Scientist: What surface does this binder cover on its target, an acyltransferase from Bacteroidales? Here is the target sequence: MKHKFLLLYTWLIRSLLFFLPDMPLLMRLRGGLYGLGMMKCGKDFQVTHDANVKVLEKISVGDHVFIGNSSVLLGGGGIEIEDYVLIAPHVVIVSGNHTFFNGTFRFGESQLGKITLKKGSWIAANSTVTQGAVLPEASVLGANSLLNKAFNQSNALYGGVPAKWIKQL

And here is the starting design, a 79-residue minibinder: SMEEIIRELAEMFGLSEEEKDKVEAAVEAAANDPDEEKFENMSEEELFQYFLDYFKKYGIKNLQLAMIAMAIFLVVMRQ

Predicted starting complex, target first:
Amino acid sequence: MKHKFLLLYTWLIRSLLFFLPDMPLLMRLRGGLYGLGMMKCGKDFQVTHDANVKVLEKISVGDHVFIGNSSVLLGGGGIEIEDYVLIAPHVVIVSGNHTFFNGTFRFGESQLGKITLKKGSWIAANSTVTQGAVLPEASVLGANSLLNKAFNQSNALYGGVPAKWIKQL
Amino acid sequence: SMEEIIRELAEMFGLSEEEKDKVEAAVEAAANDPDEEKFENMSEEELFQYFLDYFKKYGIKNLQLAMIAMAIFLVVMRQ
């Protein structure tokens, strides 16, 4: 399926279901409809009414994933979200980066890098995750933080701008 | 089958039998005669308008019903 068609599909689903309240049944309906465009979609995928999830064809979600209010996921470089991942409100996840070309960033090639949010991790409110980032299993990215690289210590707290390992949980 | 998929999706959106009939006819027609080259140069707005006009020929005049038909079409074409 063409990328352009899935962008239109995503907009249609978001628009048609926007006014439905954020109750688990309705959030699972929204998640399931987004999931029809995804690489992989597990059970109990819950999406809040005003989340914005784009480039579905490069996004995989596992079981029991939750995407909180006003969060934005742009899957251009790939996003893998494993089971039980909690995405809090106002989170930005962008798997691409703009590059400088002919004096501007507007039309440069994207620097893509797959993002992996491992099983049971939590991205806390108002945080940003950029291309190539990995949040390890059972780990937390603290609120208002920038995760811009791959980490490998599970069950840990990460935070800051840019994020660093803070402590073992 | 395609017909079964279209009607099941239409049922999920709560469409009446009359609405399901229109959507099925429109989506099947669009799916059996796609010309992907014409879409390559269209913006998202042009694609949306194209499908609005297309579905109008099948009695789909309500915007919400047209949007549902578009969503069903796009899912069917993914299969």

Colleague: It covers a mostly hydrophobic, helical patch at the target's N-terminus, including Phe5, Leu8, Tyr9, Trp11, Leu12 and Leu16, with Leu33 and Leu36 nearby. The binder's fifth helix supplies most of the contacts. All the structures and binding effects here are predictions, and they may be mistaken. Each mutant is compared with the reference, the best binder up to that point.

Scientist: What happens with methionine 12 to phenylalanine and phenylalanine 13 to tyrosine, in the binder's first helix?

Colleague: The pair is predicted to weaken binding sharply. In the reference, Met12 grazes the target's Leu29 and Leu33, and Phe13 rests on Leu33. The mutant has no reliable placement. A rigid ring or an added hydroxyl may fit poorly among leucines, but their effects can't be separated.

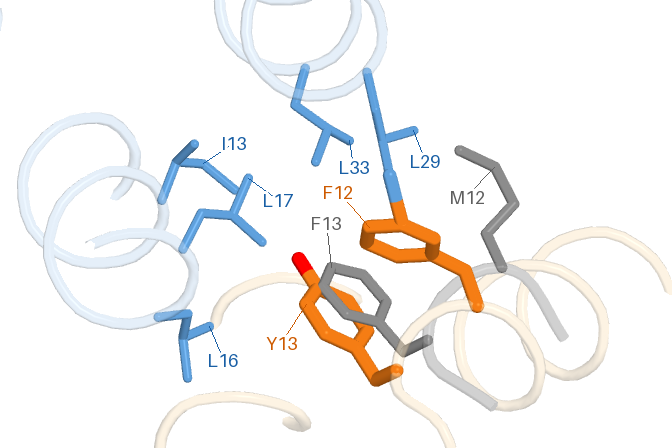
Methionine 12 to phenylalanine and phenylalanine 13 to tyrosine near target Leu29 and Leu33, with old side chains gray, new ones orange and target residues blue. Only one of the repeated predictions is pictured each time, with dashes for its possible hydrogen bonds; the discussion ignores those that don't recur across predictions.

Scientist: And glutamate 44 to aspartate in helix 4, with alanine 71 to glycine and leucine 74 to asparagine in helix 5?

Colleague: A large predicted loss. Glu44 only brushes the target, but Ala71 sits against its Tyr9 and Leu12, and Leu74 against its Phe5, Leu8 and Tyr9. The mutant's position is uncertain. Glycine tends to destabilize helices and asparagine is polar, so either could undermine this greasy contact.

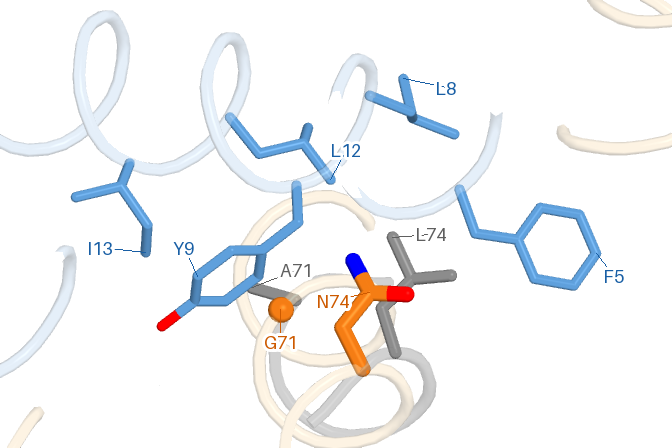
Alanine 71 to glycine and leucine 74 to asparagine, overlaid on the reference pose near target Phe5, Tyr9 and Leu12.

Scientist: What about phenylalanine 48 to leucine in helix 4, methionine 70 to threonine in helix 5, and leucine 74 to alanine?

Colleague: That mutant underperforms in silico, and no dependable complex emerges. Phe48 normally covers the target's Trp11 and Leu12, and Met70 also meets Leu12. All three replacements are smaller, so they may leave the patch underfilled.

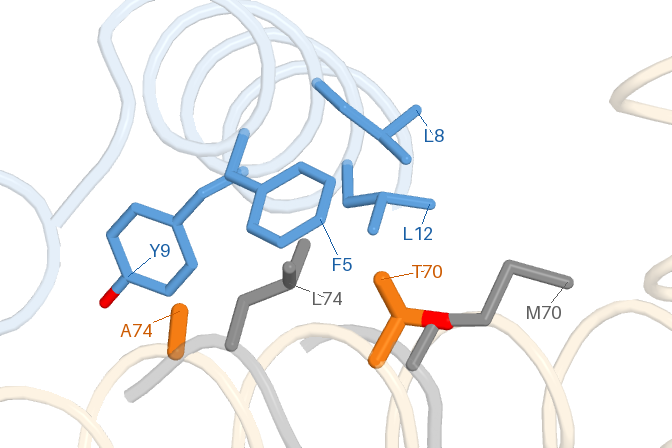
Methionine 70 to threonine and leucine 74 to alanine, overlaid on the reference pose near target Phe5, Leu8 and Leu12.

Scientist: How does alanine 71 to phenylalanine fare alone?

Colleague: It is expected to reduce affinity. The ring's contacts can't be trusted, but alanine's methyl already reaches the target's Tyr9 and Leu12, which suggests there is little spare room.

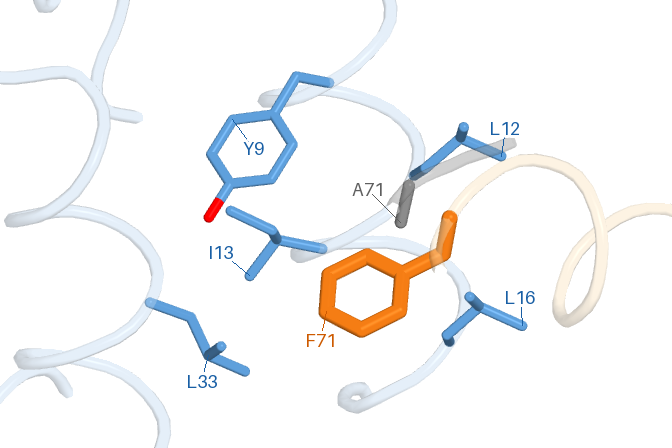
Alanine 71 to phenylalanine beside target Tyr9, Leu12 and Ile13.

Scientist: And methionine 67 to tryptophan, in helix 5?

Colleague: Predicted binding weakens greatly, with no convincing arrangement of the two proteins. Met67 lies against the target's Trp11, Leu12 and Leu16. Its flexible chain can probably follow that contour where a broad, rigid indole cannot.

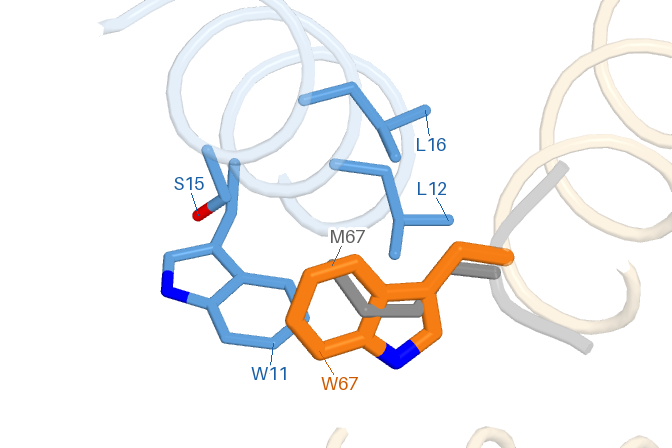
Methionine 67 to tryptophan beside target Trp11, Leu12 and Leu16.

Scientist: What of phenylalanine 39 to leucine in helix 3, with arginine 78 to methionine near the end of helix 5?

Colleague: A large predicted gain, making this the reference. Arg78 touched the target's Met1 and Gly37 and hydrogen-bonded to the backbone of its Leu36 and Met38. Methionine gives up those bonds and settles against Leu6, Tyr9 and Gly37. Leu39 has less contact with the target's Phe5 than the ring did, while binder Phe13 gains Leu16. Removing a charge from hydrophobic surroundings may help, though neither mutation is isolated.

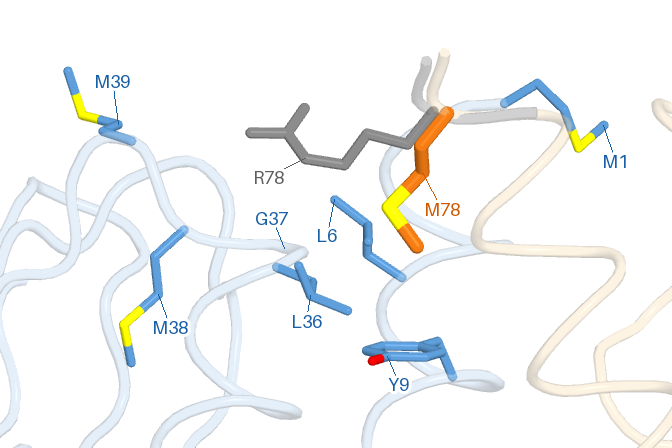
Arginine 78 to methionine among target Met1, Leu6, Tyr9, Leu36 and Gly37.

Scientist: How about glutamate 44 to threonine with alanine 71 to serine?

Colleague: Affinity is expected to fall steeply. Position 44 shifts from the target's Leu7 to Leu8, and position 71 from Leu12 to Tyr9. Those shifts explain little, though burying serine's hydroxyl could be costly.

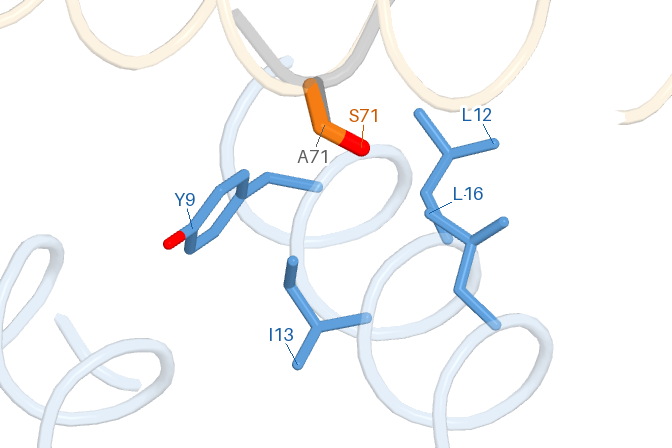
Alanine 71 to serine near target Tyr9 and Leu12.

Scientist: And phenylalanine 48 to valine, methionine 67 to arginine and methionine 70 to tyrosine?

Colleague: The trio underperforms badly in silico and finds no credible docking position. The original residues together cover the target's Trp11, Leu12 and Leu16. Lost bulk at 48, a charge at 67 or a ring at 70 could each disrupt that cover.

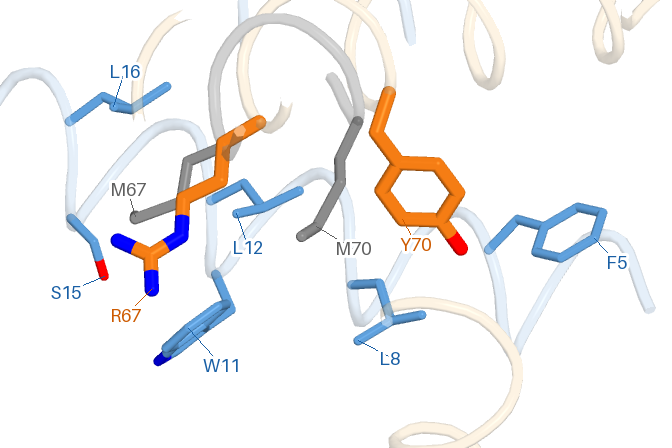
Methionine 67 to arginine and methionine 70 to tyrosine near target Trp11, Leu12 and Leu16.

Scientist: What does methionine 78 to alanine do?

Colleague: It is predicted to strengthen binding and becomes the reference. Alanine keeps the target's Leu6 but releases Tyr9 and Gly37. Elsewhere, binder Met12 gains the target's Leu33, Phe73 gains Phe5, and Phe13 trades Leu16 for Ile13. A small side chain may let the surrounding surfaces settle together better.

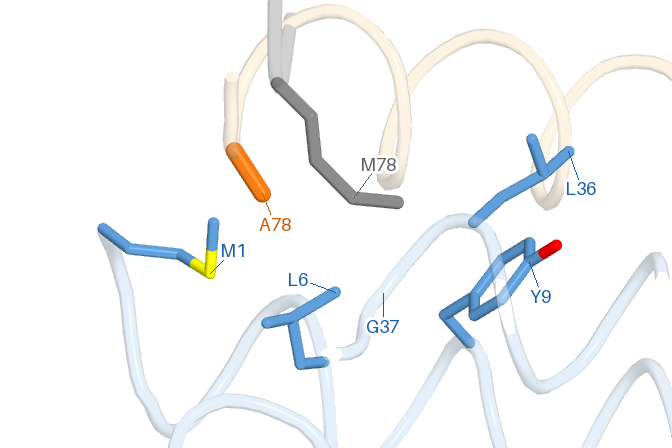
Methionine 78 to alanine near target Leu6, Tyr9 and Gly37.

Scientist: Then phenylalanine 48 to methionine, alanine 71 to tyrosine and alanine 78 to leucine?

Colleague: The predicted loss is large, and the binding geometry is unresolved. Two small residues, facing the target's Tyr9, Leu12 and Leu6, grow while the ring against its Trp11 disappears. Crowding at 71 would fit the earlier phenylalanine result, but all three may contribute.

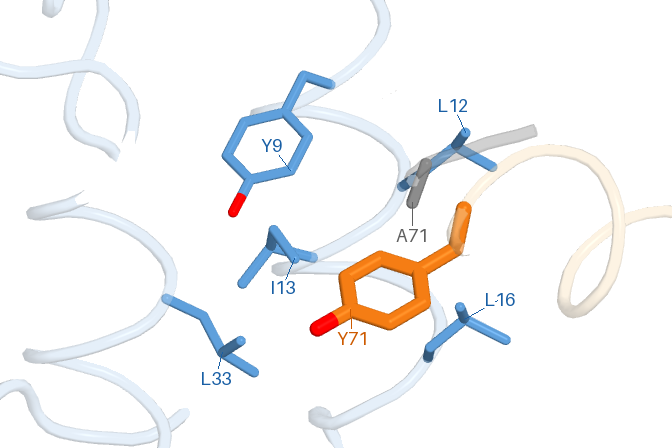
Alanine 71 to tyrosine beside target Tyr9, Leu12 and Ile13.

Scientist: What about proline 34 to valine in a loop, glutamate 44 to glutamine, and valine 75 to leucine in helix 5?

Colleague: Together they are expected to enhance affinity, and the reference takes all three. Gln44 turns a glancing contact into a hydrogen bond with the backbone of the target's Lys4, although binder Gln79 loses one to Leu36. Leu75 meets the target's Tyr9 and Leu36 as valine did, and position 34 makes no lasting contact either way. The new bond is only one possible cause.

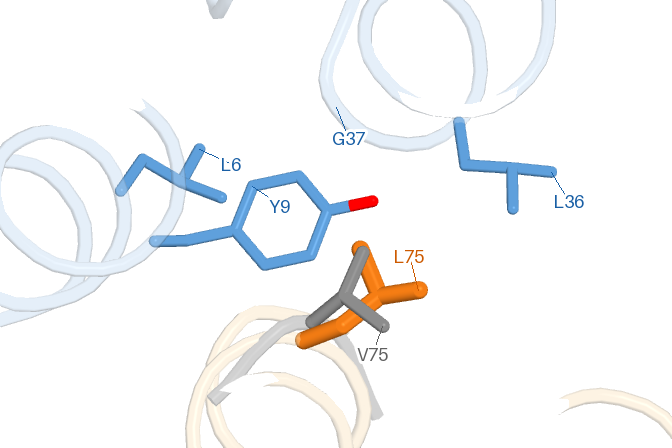
Valine 75 to leucine beside target Tyr9 and Leu36.

Scientist: And asparagine 32 to lysine in helix 2, with glutamine 44 to glutamate?

Colleague: Predicted binding is essentially unchanged, so the reference stays. Position 32 remains off the interface. Glu44 rests against the target's Lys4 without the backbone bond, and binder Phe13 regains Leu16. That bond therefore seems dispensable.

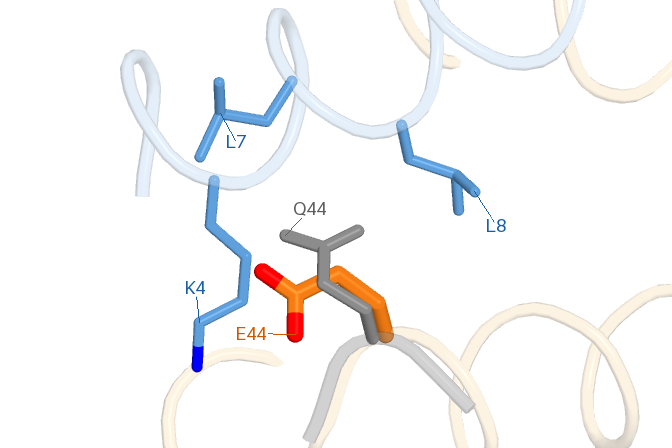
Glutamine 44 to glutamate near target Lys4, Leu7 and Leu8.

Scientist: How do isoleucine 5 to arginine and leucine 9 to isoleucine, in helix 1, fare with leucine 75 to valine?

Colleague: This mutant outperforms in silico and becomes the reference. Ile9 presses on the target's Leu36, which leucine only skimmed, and Arg5 now just reaches it. Val75 keeps Tyr9 and Leu36. Binder Met12, Phe13 and Phe48 gain the target's Gly32, Leu16 and Leu8, respectively. Helix 1 may sit more snugly, though the credit can't be divided.

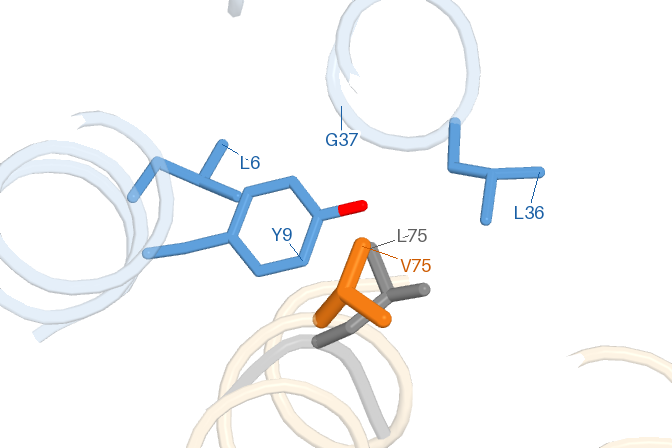
Leucine 75 to valine beside target Tyr9 and Leu36.

Scientist: What about methionine 67 to phenylalanine with leucine 74 to tryptophan?

Colleague: They are predicted to weaken binding substantially. Trp74 adds the target's Leu12 to its contacts, but Phe67 loses Trp11. Binder Phe13 and Leu39 also lose their hold on Leu16 and Phe5, and Glu40 loses a hydrogen bond to the target's Met1 backbone. The rings may be wedging the surfaces apart.

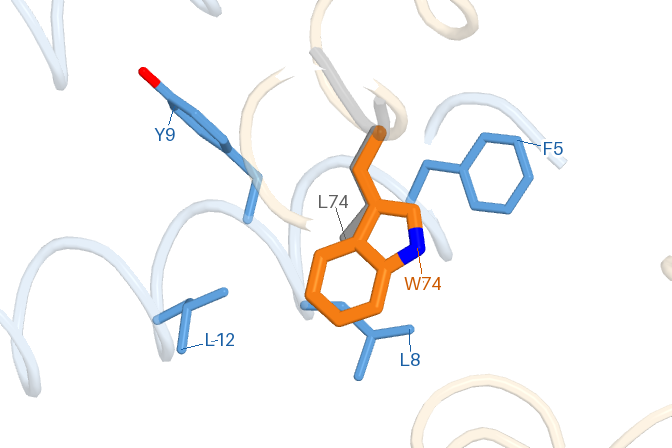
Leucine 74 to tryptophan among target Phe5, Leu8, Tyr9 and Leu12.

Scientist: And glutamate 36 to arginine in helix 3, with methionine 70 to glutamine?

Colleague: They perform about the same in silico, so neither is kept. Arg36 still touches the target's Met1, and Gln70 its Leu12. Glutamine is about as long as methionine and may offer similar packing despite its polar tip.

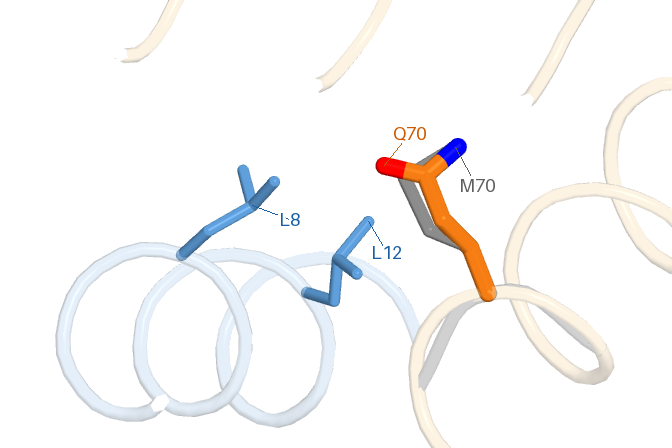
Methionine 70 to glutamine near target Leu8 and Leu12.

Scientist: What happens with leucine 39 to arginine, methionine 42 to glutamine in a loop, and alanine 78 to leucine?

Colleague: Expect much lower affinity. Arg39 keeps the target's Phe5 but loses Met1, while Gln42 preserves the backbone hydrogen bond to Lys4. Leu78 reaches beyond Leu6 to the target's Lys2 and Phe5, and binder Phe73 and Met77 lose Phe5. Leucine may displace its neighbors, or arginine's charge may sit badly by that ring.

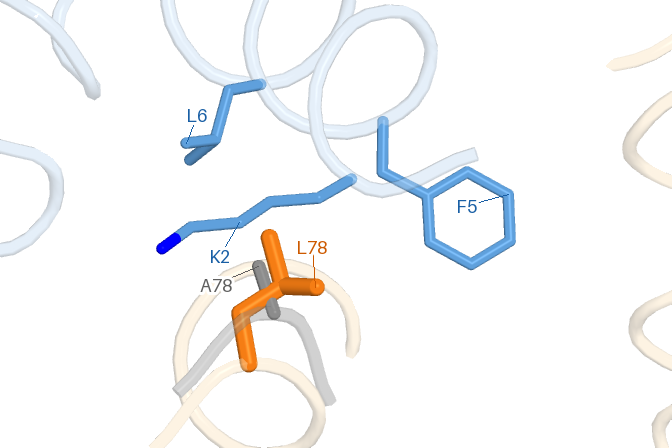
Alanine 78 to leucine beside target Lys2, Phe5 and Leu6.

Scientist: And glutamine 64 to arginine, leucine 74 to glutamine and methionine 77 to leucine, all in helix 5?

Colleague: A predicted loss. Position 64 still grazes the target's Leu16, 77 still meets Phe5, and 74 keeps Phe5, Leu8 and Tyr9, though binder Phe48 loses Leu8. With contacts so similar, a polar amide at 74 amid hydrophobic neighbors is a plausible but unproven cause.

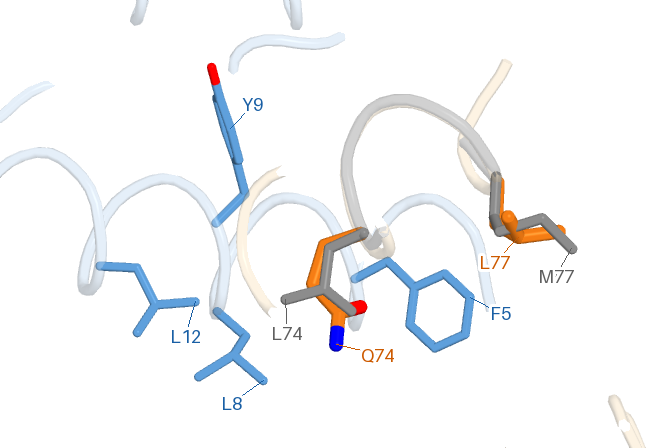
Leucine 74 to glutamine and methionine 77 to leucine near target Phe5, Leu8 and Tyr9.

Scientist: Which design comes out best overall?

Colleague: The one carrying Arg5, Ile9, Val34, Leu39, Gln44 and Ala78, with Val75 restored. It has a confidently modelled interface and a large predicted gain over the start. Its sequence is: SMEERIREIAEMFGLSEEEKDKVEAAVEAAANDVDEEKLENMSQEELFQYFLDYFKKYGIKNLQLAMIAMAIFLVVMAQ

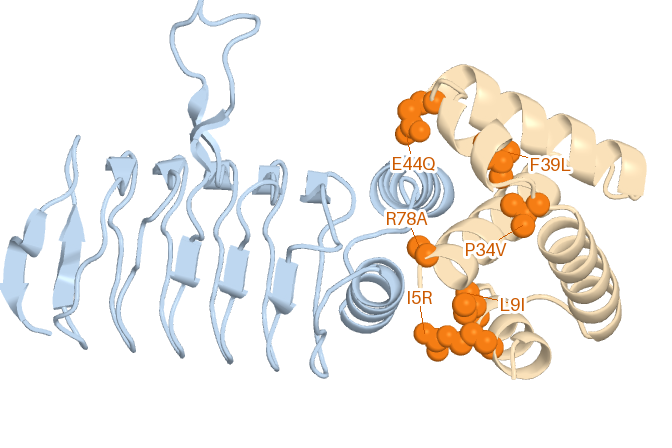
The final complex, with the target pale blue, the binder pale orange and side chains that differ from the start as orange spheres.

Scientist: So what does this target want from a binder?

Colleague: The predictions favor a close-fitting hydrophobic face. At its center are the binder's Phe48, flexible Met67, small Ala71 and aliphatic Leu74, covering the target's helix from Phe5 to Leu16. Binder Ile9, Met12 and Phe13 extend coverage toward the target's Leu33 and Leu36, while Glu40 and Met42 hydrogen-bond to Lys4 through their backbones. Alanine is favored at binder position 78, valine or leucine serves at 75, and 70 seems to tolerate glutamine.

Avoid tryptophan at 67 and phenylalanine at 71, each of which loses on its own in silico. Polar residues at 71 or 74, resizing 74, replacing Phe48 and leucine at 78 also look unfavorable, though that evidence comes from combined mutations.